Mutating a minibinder against DprA

The target is DNA-processing protein DprA from Campylobacterales, possibly a single domain of it: MIDKIDFHIKELDSMKKYPKELFYIGNKNILQKRKVSIVGSRKPNLYSQKMTHLLSQGLAQRDIVVVSGAAIGVDSIAHKAAKAQNTIAVVANGLDIKYPAINKRLIEEIETKGLMLSSYKEGEKARNYSFVQF

The starting design is a 92-residue minibinder: MSSSSSSKSTRILRFGTKSKDSKKENYLYVLLNKDFSDAKEAFKKYTKKKGGNNVVVIQASSSFSKKDLEELKEFFRSTLPNPGPVEIEDED

The site includes a target strand running from Lys35 to Val39, which pairs with the binder's third strand, and a neighboring helix bearing Tyr47, Met51 and Leu55. All structures here are computed, and every reported effect comes from a model's assessment of the interface, not from measurement.

1. The N53D, V56I mutant and the starting design are predicted to bind about equally: true or false? True. The binder's Asp53 keeps the backbone hydrogen bonds to target Asn45 and Ser48, and its larger Ile56 reaches target Thr52 as well as Ser48 and Met51. The extra packing brings no net gain, so the starting design remains the current lead.

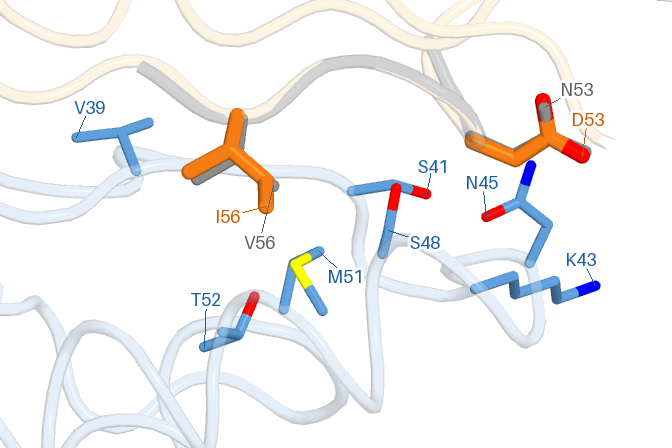
N53D and V56I near target Asn45, Ser48, Met51 and Thr52, with old side chains gray, new ones orange and target residues blue. In every panel, a dashed line is a polar contact in that particular model; only those that persist from model to model count as bonds in the text.

2. Is the I58D, F75H mutant predicted to bind more strongly or more weakly than the current lead? Far more weakly. The binder's Ile58 and Phe75 had covered a greasy patch around target Leu55, and the mutant cannot be placed reliably. Polar groups probably suit that patch poorly, though either mutation could be responsible.

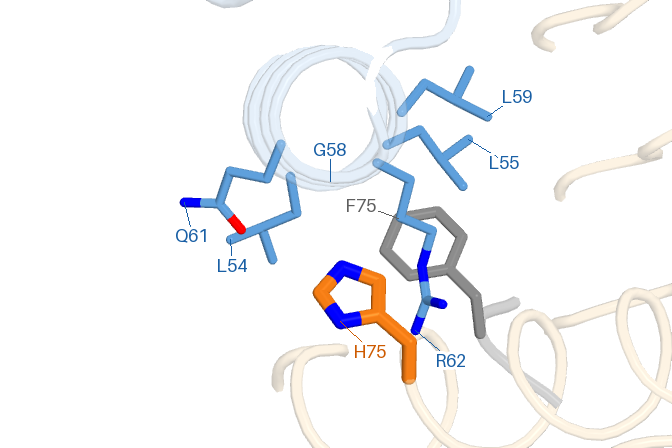
F75H beside target Leu55, Gly58, Leu59 and Arg62.

3. True or false: F43Q with L80P strengthens predicted binding. False; it is essentially unchanged. Of Phe43's target partners, Val39, Gly40, Ser41 and Phe131, the glutamine keeps only Gly40. The binder's Pro80 merely grazes the target helix, but its Phe15 now meets target Tyr47, Met51 and Leu55, perhaps compensating.

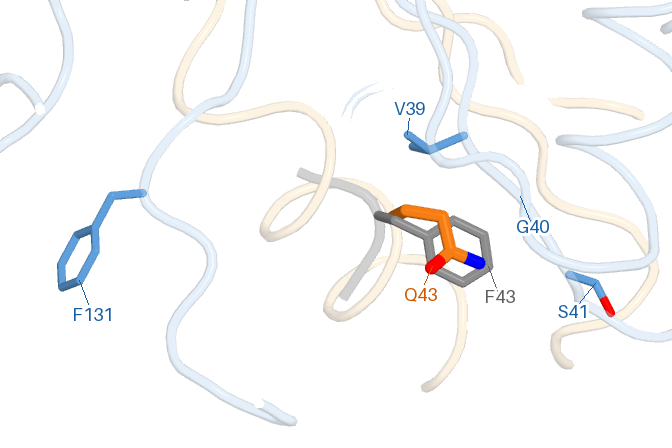
F43Q with target Val39, Gly40, Ser41 and Phe131.

4. Is there any predicted binding benefit from F36S with L80Q? No benefit, no harm. The binder's Ser36 gives up the ring's packing on target Glu11, Leu12, Lys35 and Val67, and its Gln80 only brushes target Met51 and Leu54. Neither original side chain seems essential in this design.

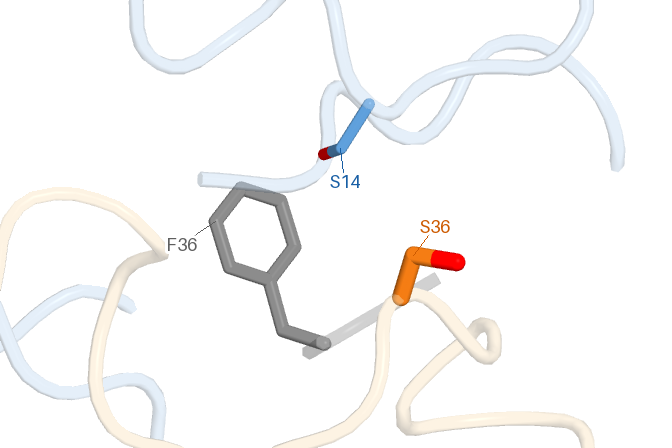
F36S near target Ser14, with the old binder overlaid on the new pose.

5. The N26L, F43V mutant is expected to bind about as well as the current lead: true or false? True. The binder's Leu26 trades a hydrogen bond to target Asn45 for packing on Ser48 and Met51, while its smaller Val43 loses target Ser41 and Phe131. Gains and losses may cancel.

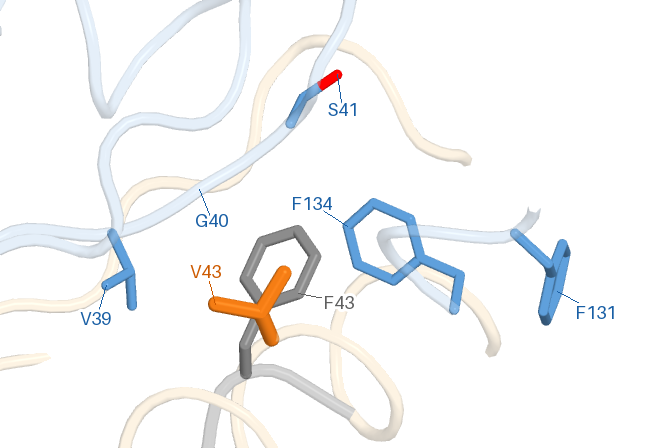
F43V with target Val39, Gly40, Ser41 and Phe131.

6. Is the K24D, Q59A mutant a stronger or weaker predicted binder? Stronger, and it becomes the current lead. Binder position 24 has no steady contact before or after, and Ala59 keeps the backbone pairing with target Ser37. The binder's Phe36, however, leaves target Glu11 and gains Ser37, Val39 and Ser68. Trimming Gln59 may make room for the ring, though neither mutation is tested alone.

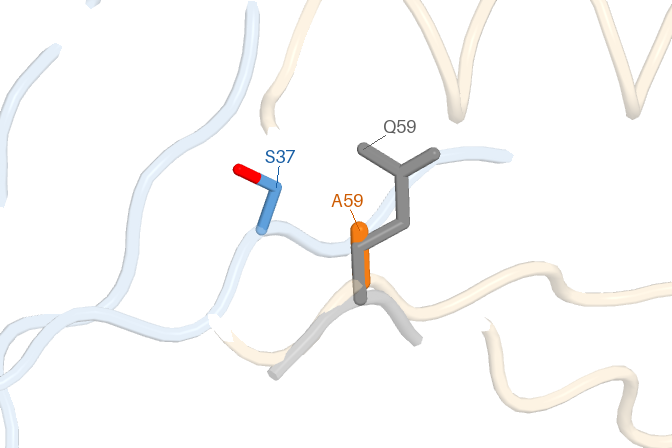
Q59A beside target Ser37.

7. True or false: F36H with F76E improves predicted binding. False; it gets far weaker. The binder's His36 still touches target Ser37, Val67 and Ser68 but loses Val39, Gly69, Val90 and Phe134. Its Glu76 gives up target Leu55. Both mutations put polar groups where phenylalanine met nonpolar surface, so either could be costly.

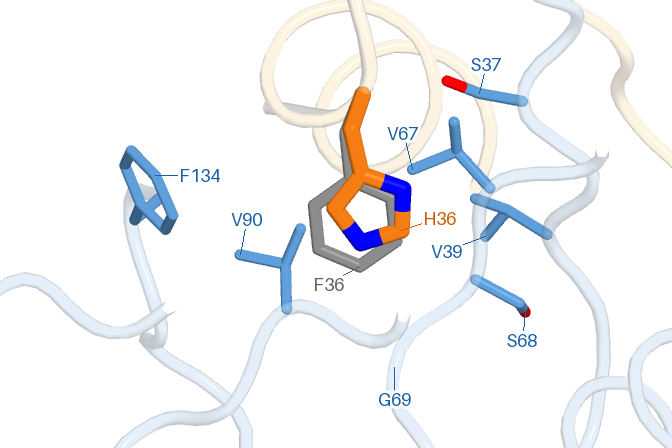
F36H among target Ser37, Val39, Val67, Ser68 and Val90.

8. Does E41R with K44R bring any predicted benefit? No benefit, no harm. The binder's Arg41 gains a hydrogen bond to the backbone of target Ser14, while its Arg44 barely reaches target Phe131, where the lysine had packed. These peripheral contacts probably count for little.

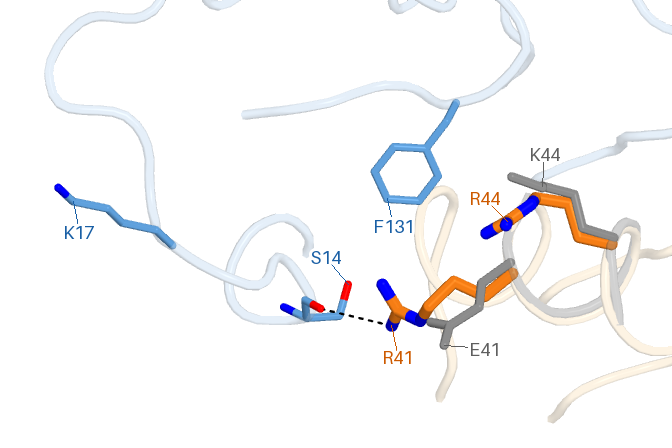
E41R and K44R near target Ser14, Lys17 and Phe131.

9. The V57K, S63I mutant should, by prediction, match the current lead: true or false? False; it is predicted to bind far worse. The binder's Lys57 retains backbone pairing with target Val39 but no longer packs on it, and the binder's Phe36 loses that valine too. Ile63 cannot make the serine's hydrogen bond to target Glu11. A charge may disrupt the cluster around Val39, but the two effects are not separated.

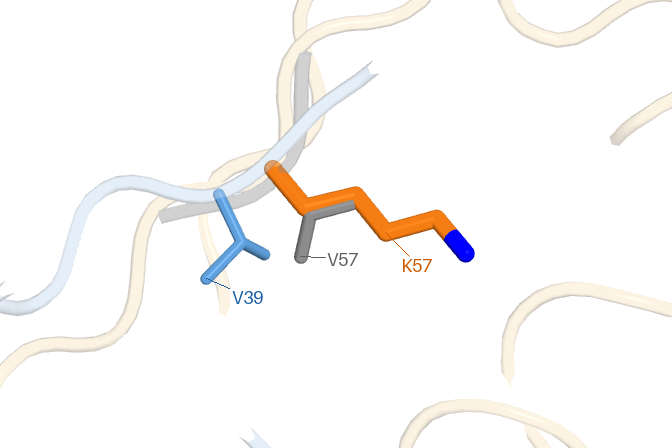
V57K beside target Val39.

10. Is the N26L, D68E mutant predicted to be stronger or weaker? Stronger, making it the current lead. The binder's Leu26 again packs on target Tyr47, Ser48 and Met51. Its longer Glu68 keeps the salt bridge to target Arg34 and adds packing, while binder residues 17 to 19 gain contacts with target Tyr47. N26L gave no net gain alongside F43V, so its share of the credit is uncertain.

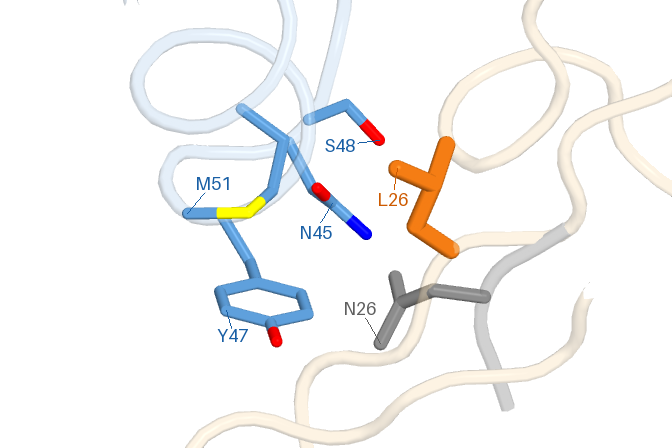
N26L with target Asn45, Tyr47, Ser48 and Met51.

11. True or false: F36D with E68L strengthens modelled binding. False; it gets weaker. The binder's Asp36 holds only target Ser37, abandoning the valine-lined pocket, and its Leu68 touches target Arg34 without a salt bridge. Putting charge on a nonpolar surface and removing it beside an arginine are both plausible costs.

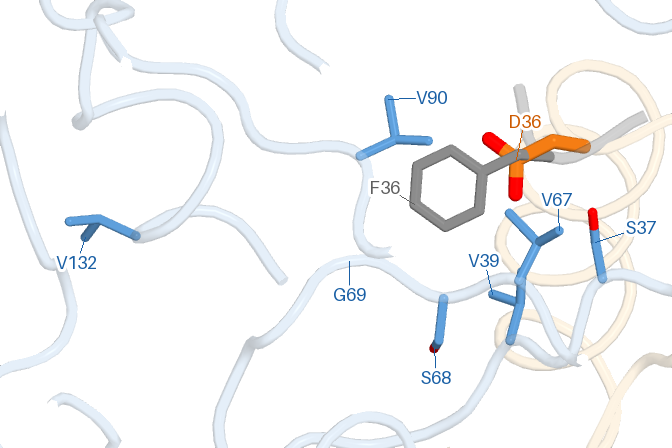
F36D among target Ser37, Val39, Val67, Val90 and Val132.

12. Is any binding benefit expected from V56I with P81E? Yes, a predicted benefit, and this mutant becomes the current lead. The binder's Ile56 packs on target Ser48 and Thr52, where valine had been making only glancing contacts. Its Glu81 keeps target Met51 and adds a salt bridge to Lys50 and a backbone hydrogen bond to Tyr47. Since V56I was neutral alongside N53D, Glu81 may matter more, though the background differs.

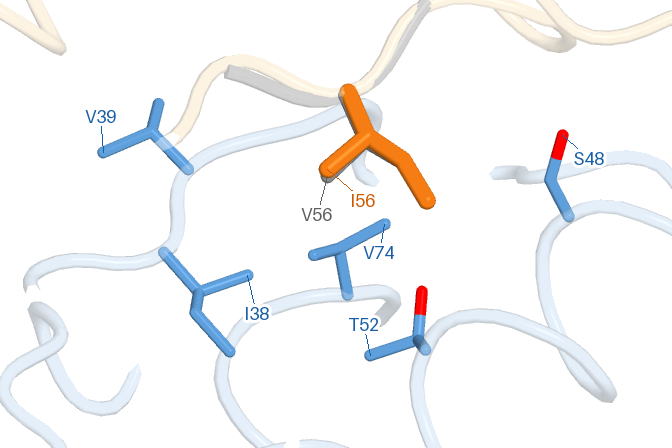
V56I with target Ile38, Val39, Ser48 and Thr52.

13. The S19F, F36L mutant and the current lead have about equal predicted affinity: true or false? False; the mutant is predicted to bind worse. The binder's Phe19 packs on target Tyr47, as serine already did. Its Leu36 is nonpolar but misses target Val39, Gly69 and Val132, suggesting that this pocket rewards size and shape as well as greasiness.

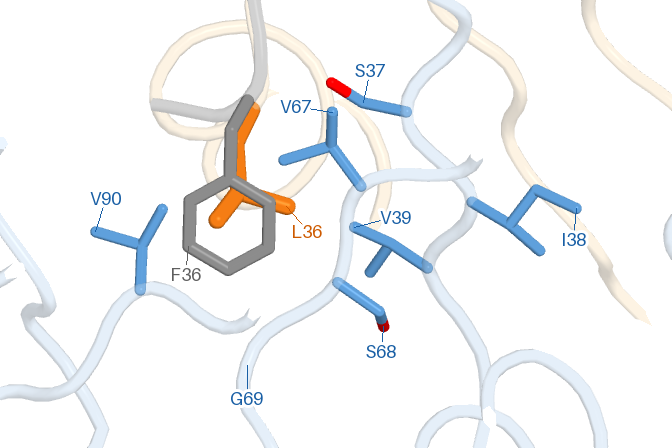
F36L among target Ser37, Val39, Val67, Gly69 and Val90.

14. Is the L26M, F75W mutant a stronger or weaker binder in the model? Neither; it is about on par. The binder's Met26 keeps target Tyr47 and Met51 and adds Ser48, while its Trp75 covers the same target residues as phenylalanine: Leu55, Gly58, Leu59 and Arg62. Both spots seem to accept another sizable hydrophobic side chain.

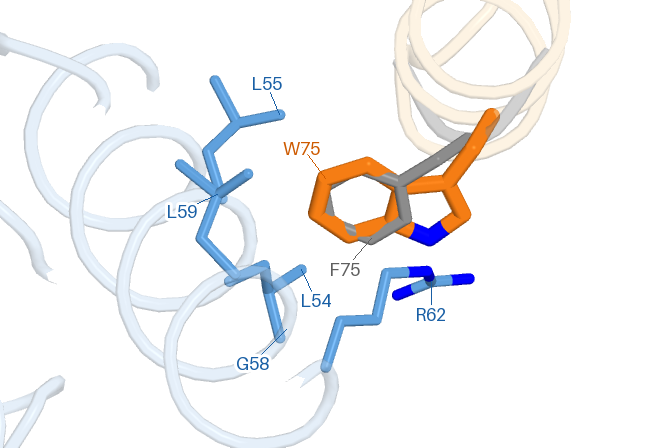
F75W against target Leu55, Gly58, Leu59 and Arg62.

15. True or false: A60H with E81Q tightens predicted binding. False; it weakens. Binder position 60 only skims target Lys35 and Val36 either way. Gln81 retains target Tyr47 but loses Met51 and the salt bridge to Lys50. That points to the missing negative charge, although the bulkier histidine may contribute.

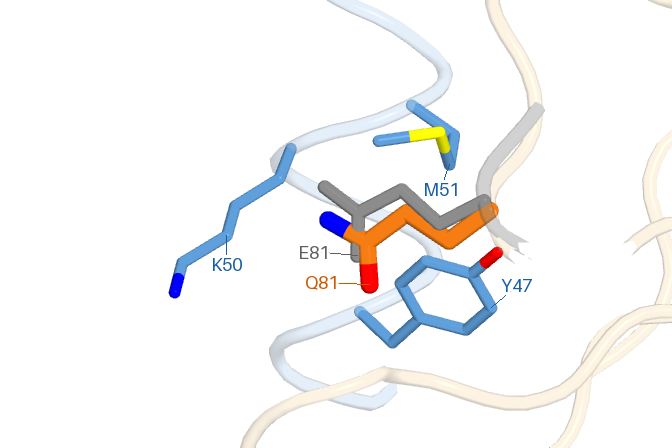
E81Q with target Tyr47, Lys50 and Met51.

16. Is there any computed benefit from N54M with S61D? No benefit, no harm. Binder position 54 stays at the fringe of the interface. Asp61 gains a salt bridge to target Lys35 but sits near the like charge of target Glu11, which loses its hydrogen bond to the binder's Ser63. Attraction and repulsion may balance.

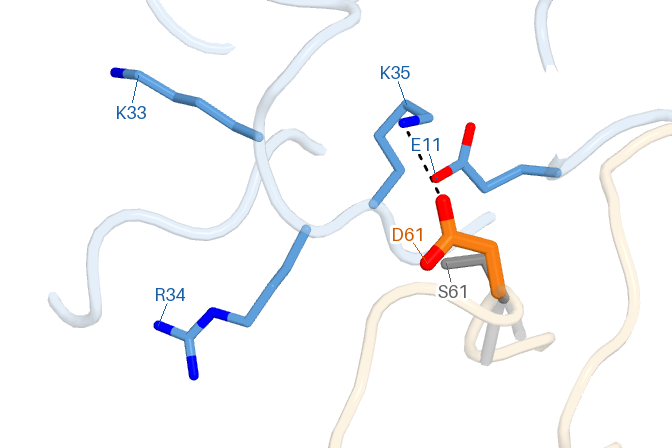
S61D near target Glu11 and Lys35.

17. The F36Y, A59H mutant is predicted to bind about as well as the current lead: true or false? False; its predicted binding is worse. The binder's His59 keeps the pairing with target Ser37 and gains Phe134, but its Tyr36 leaves the pocket and only grazes target Ser14. The added hydroxyl, or renewed bulk at position 59, may crowd the ring out.

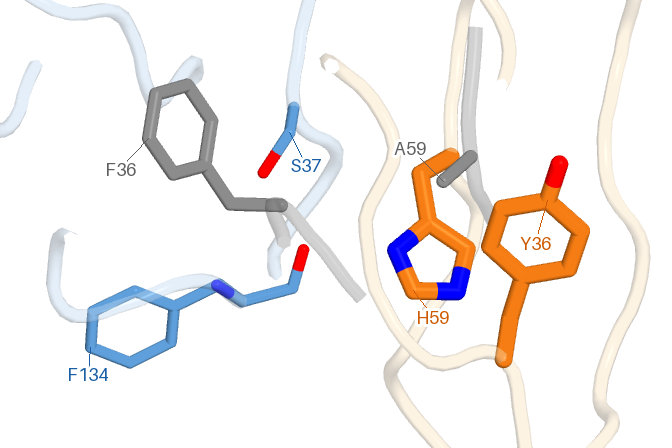
F36Y and A59H with target Ser37 and Phe134, the old binder overlaid on the new pose.

The best design is mutant 12, which carries K24D, N26L, V56I, Q59A, D68E and P81E. It is predicted to bind far better than the starting design, with a confidently modelled interface.

Its sequence is: MSSSSSSKSTRILRFGTKSKDSKDELYLYVLLNKDFSDAKEAFKKYTKKKGGNNVIVIAASSSFSKKELEELKEFFRSTLENPGPVEIEDED

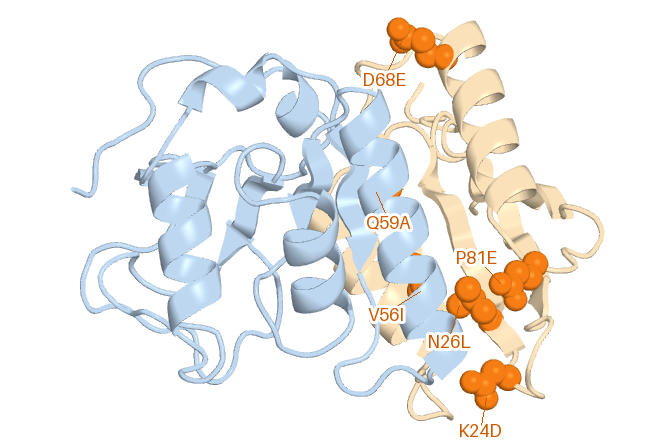
The final complex, with the target pale blue, the binder pale orange and side chains that differ from the start as orange spheres.

What does this target want from a binder? The predictions favor a strand that pairs, through binder positions 57, 59 and 61, with target Val39, Ser37 and Lys35, with valine at 57 and a small residue at 59. Next to it they favor phenylalanine at binder position 36, filling the pocket of target Val39, Val67, Val90 and Val132. Serine is tolerated there in the starting design, but once the ring occupies that pocket, every mutant replacing it fares worse, always with a second mutation present.

Along the target helix, the predictions favor hydrophobic cover: leucine or methionine at binder position 26 for Tyr47 and Met51, isoleucine at 56 for Ser48 and Thr52, and aromatic rings at 75 and 76 for Leu55. At the edges, they favor glutamates at binder positions 68 and 81, facing target Arg34 and Lys50. They argue against charged or polar replacements at binder positions 57, 58, 75 and 76, and against removing those edge charges. Because the mutations come in pairs, each single-position preference remains an inference.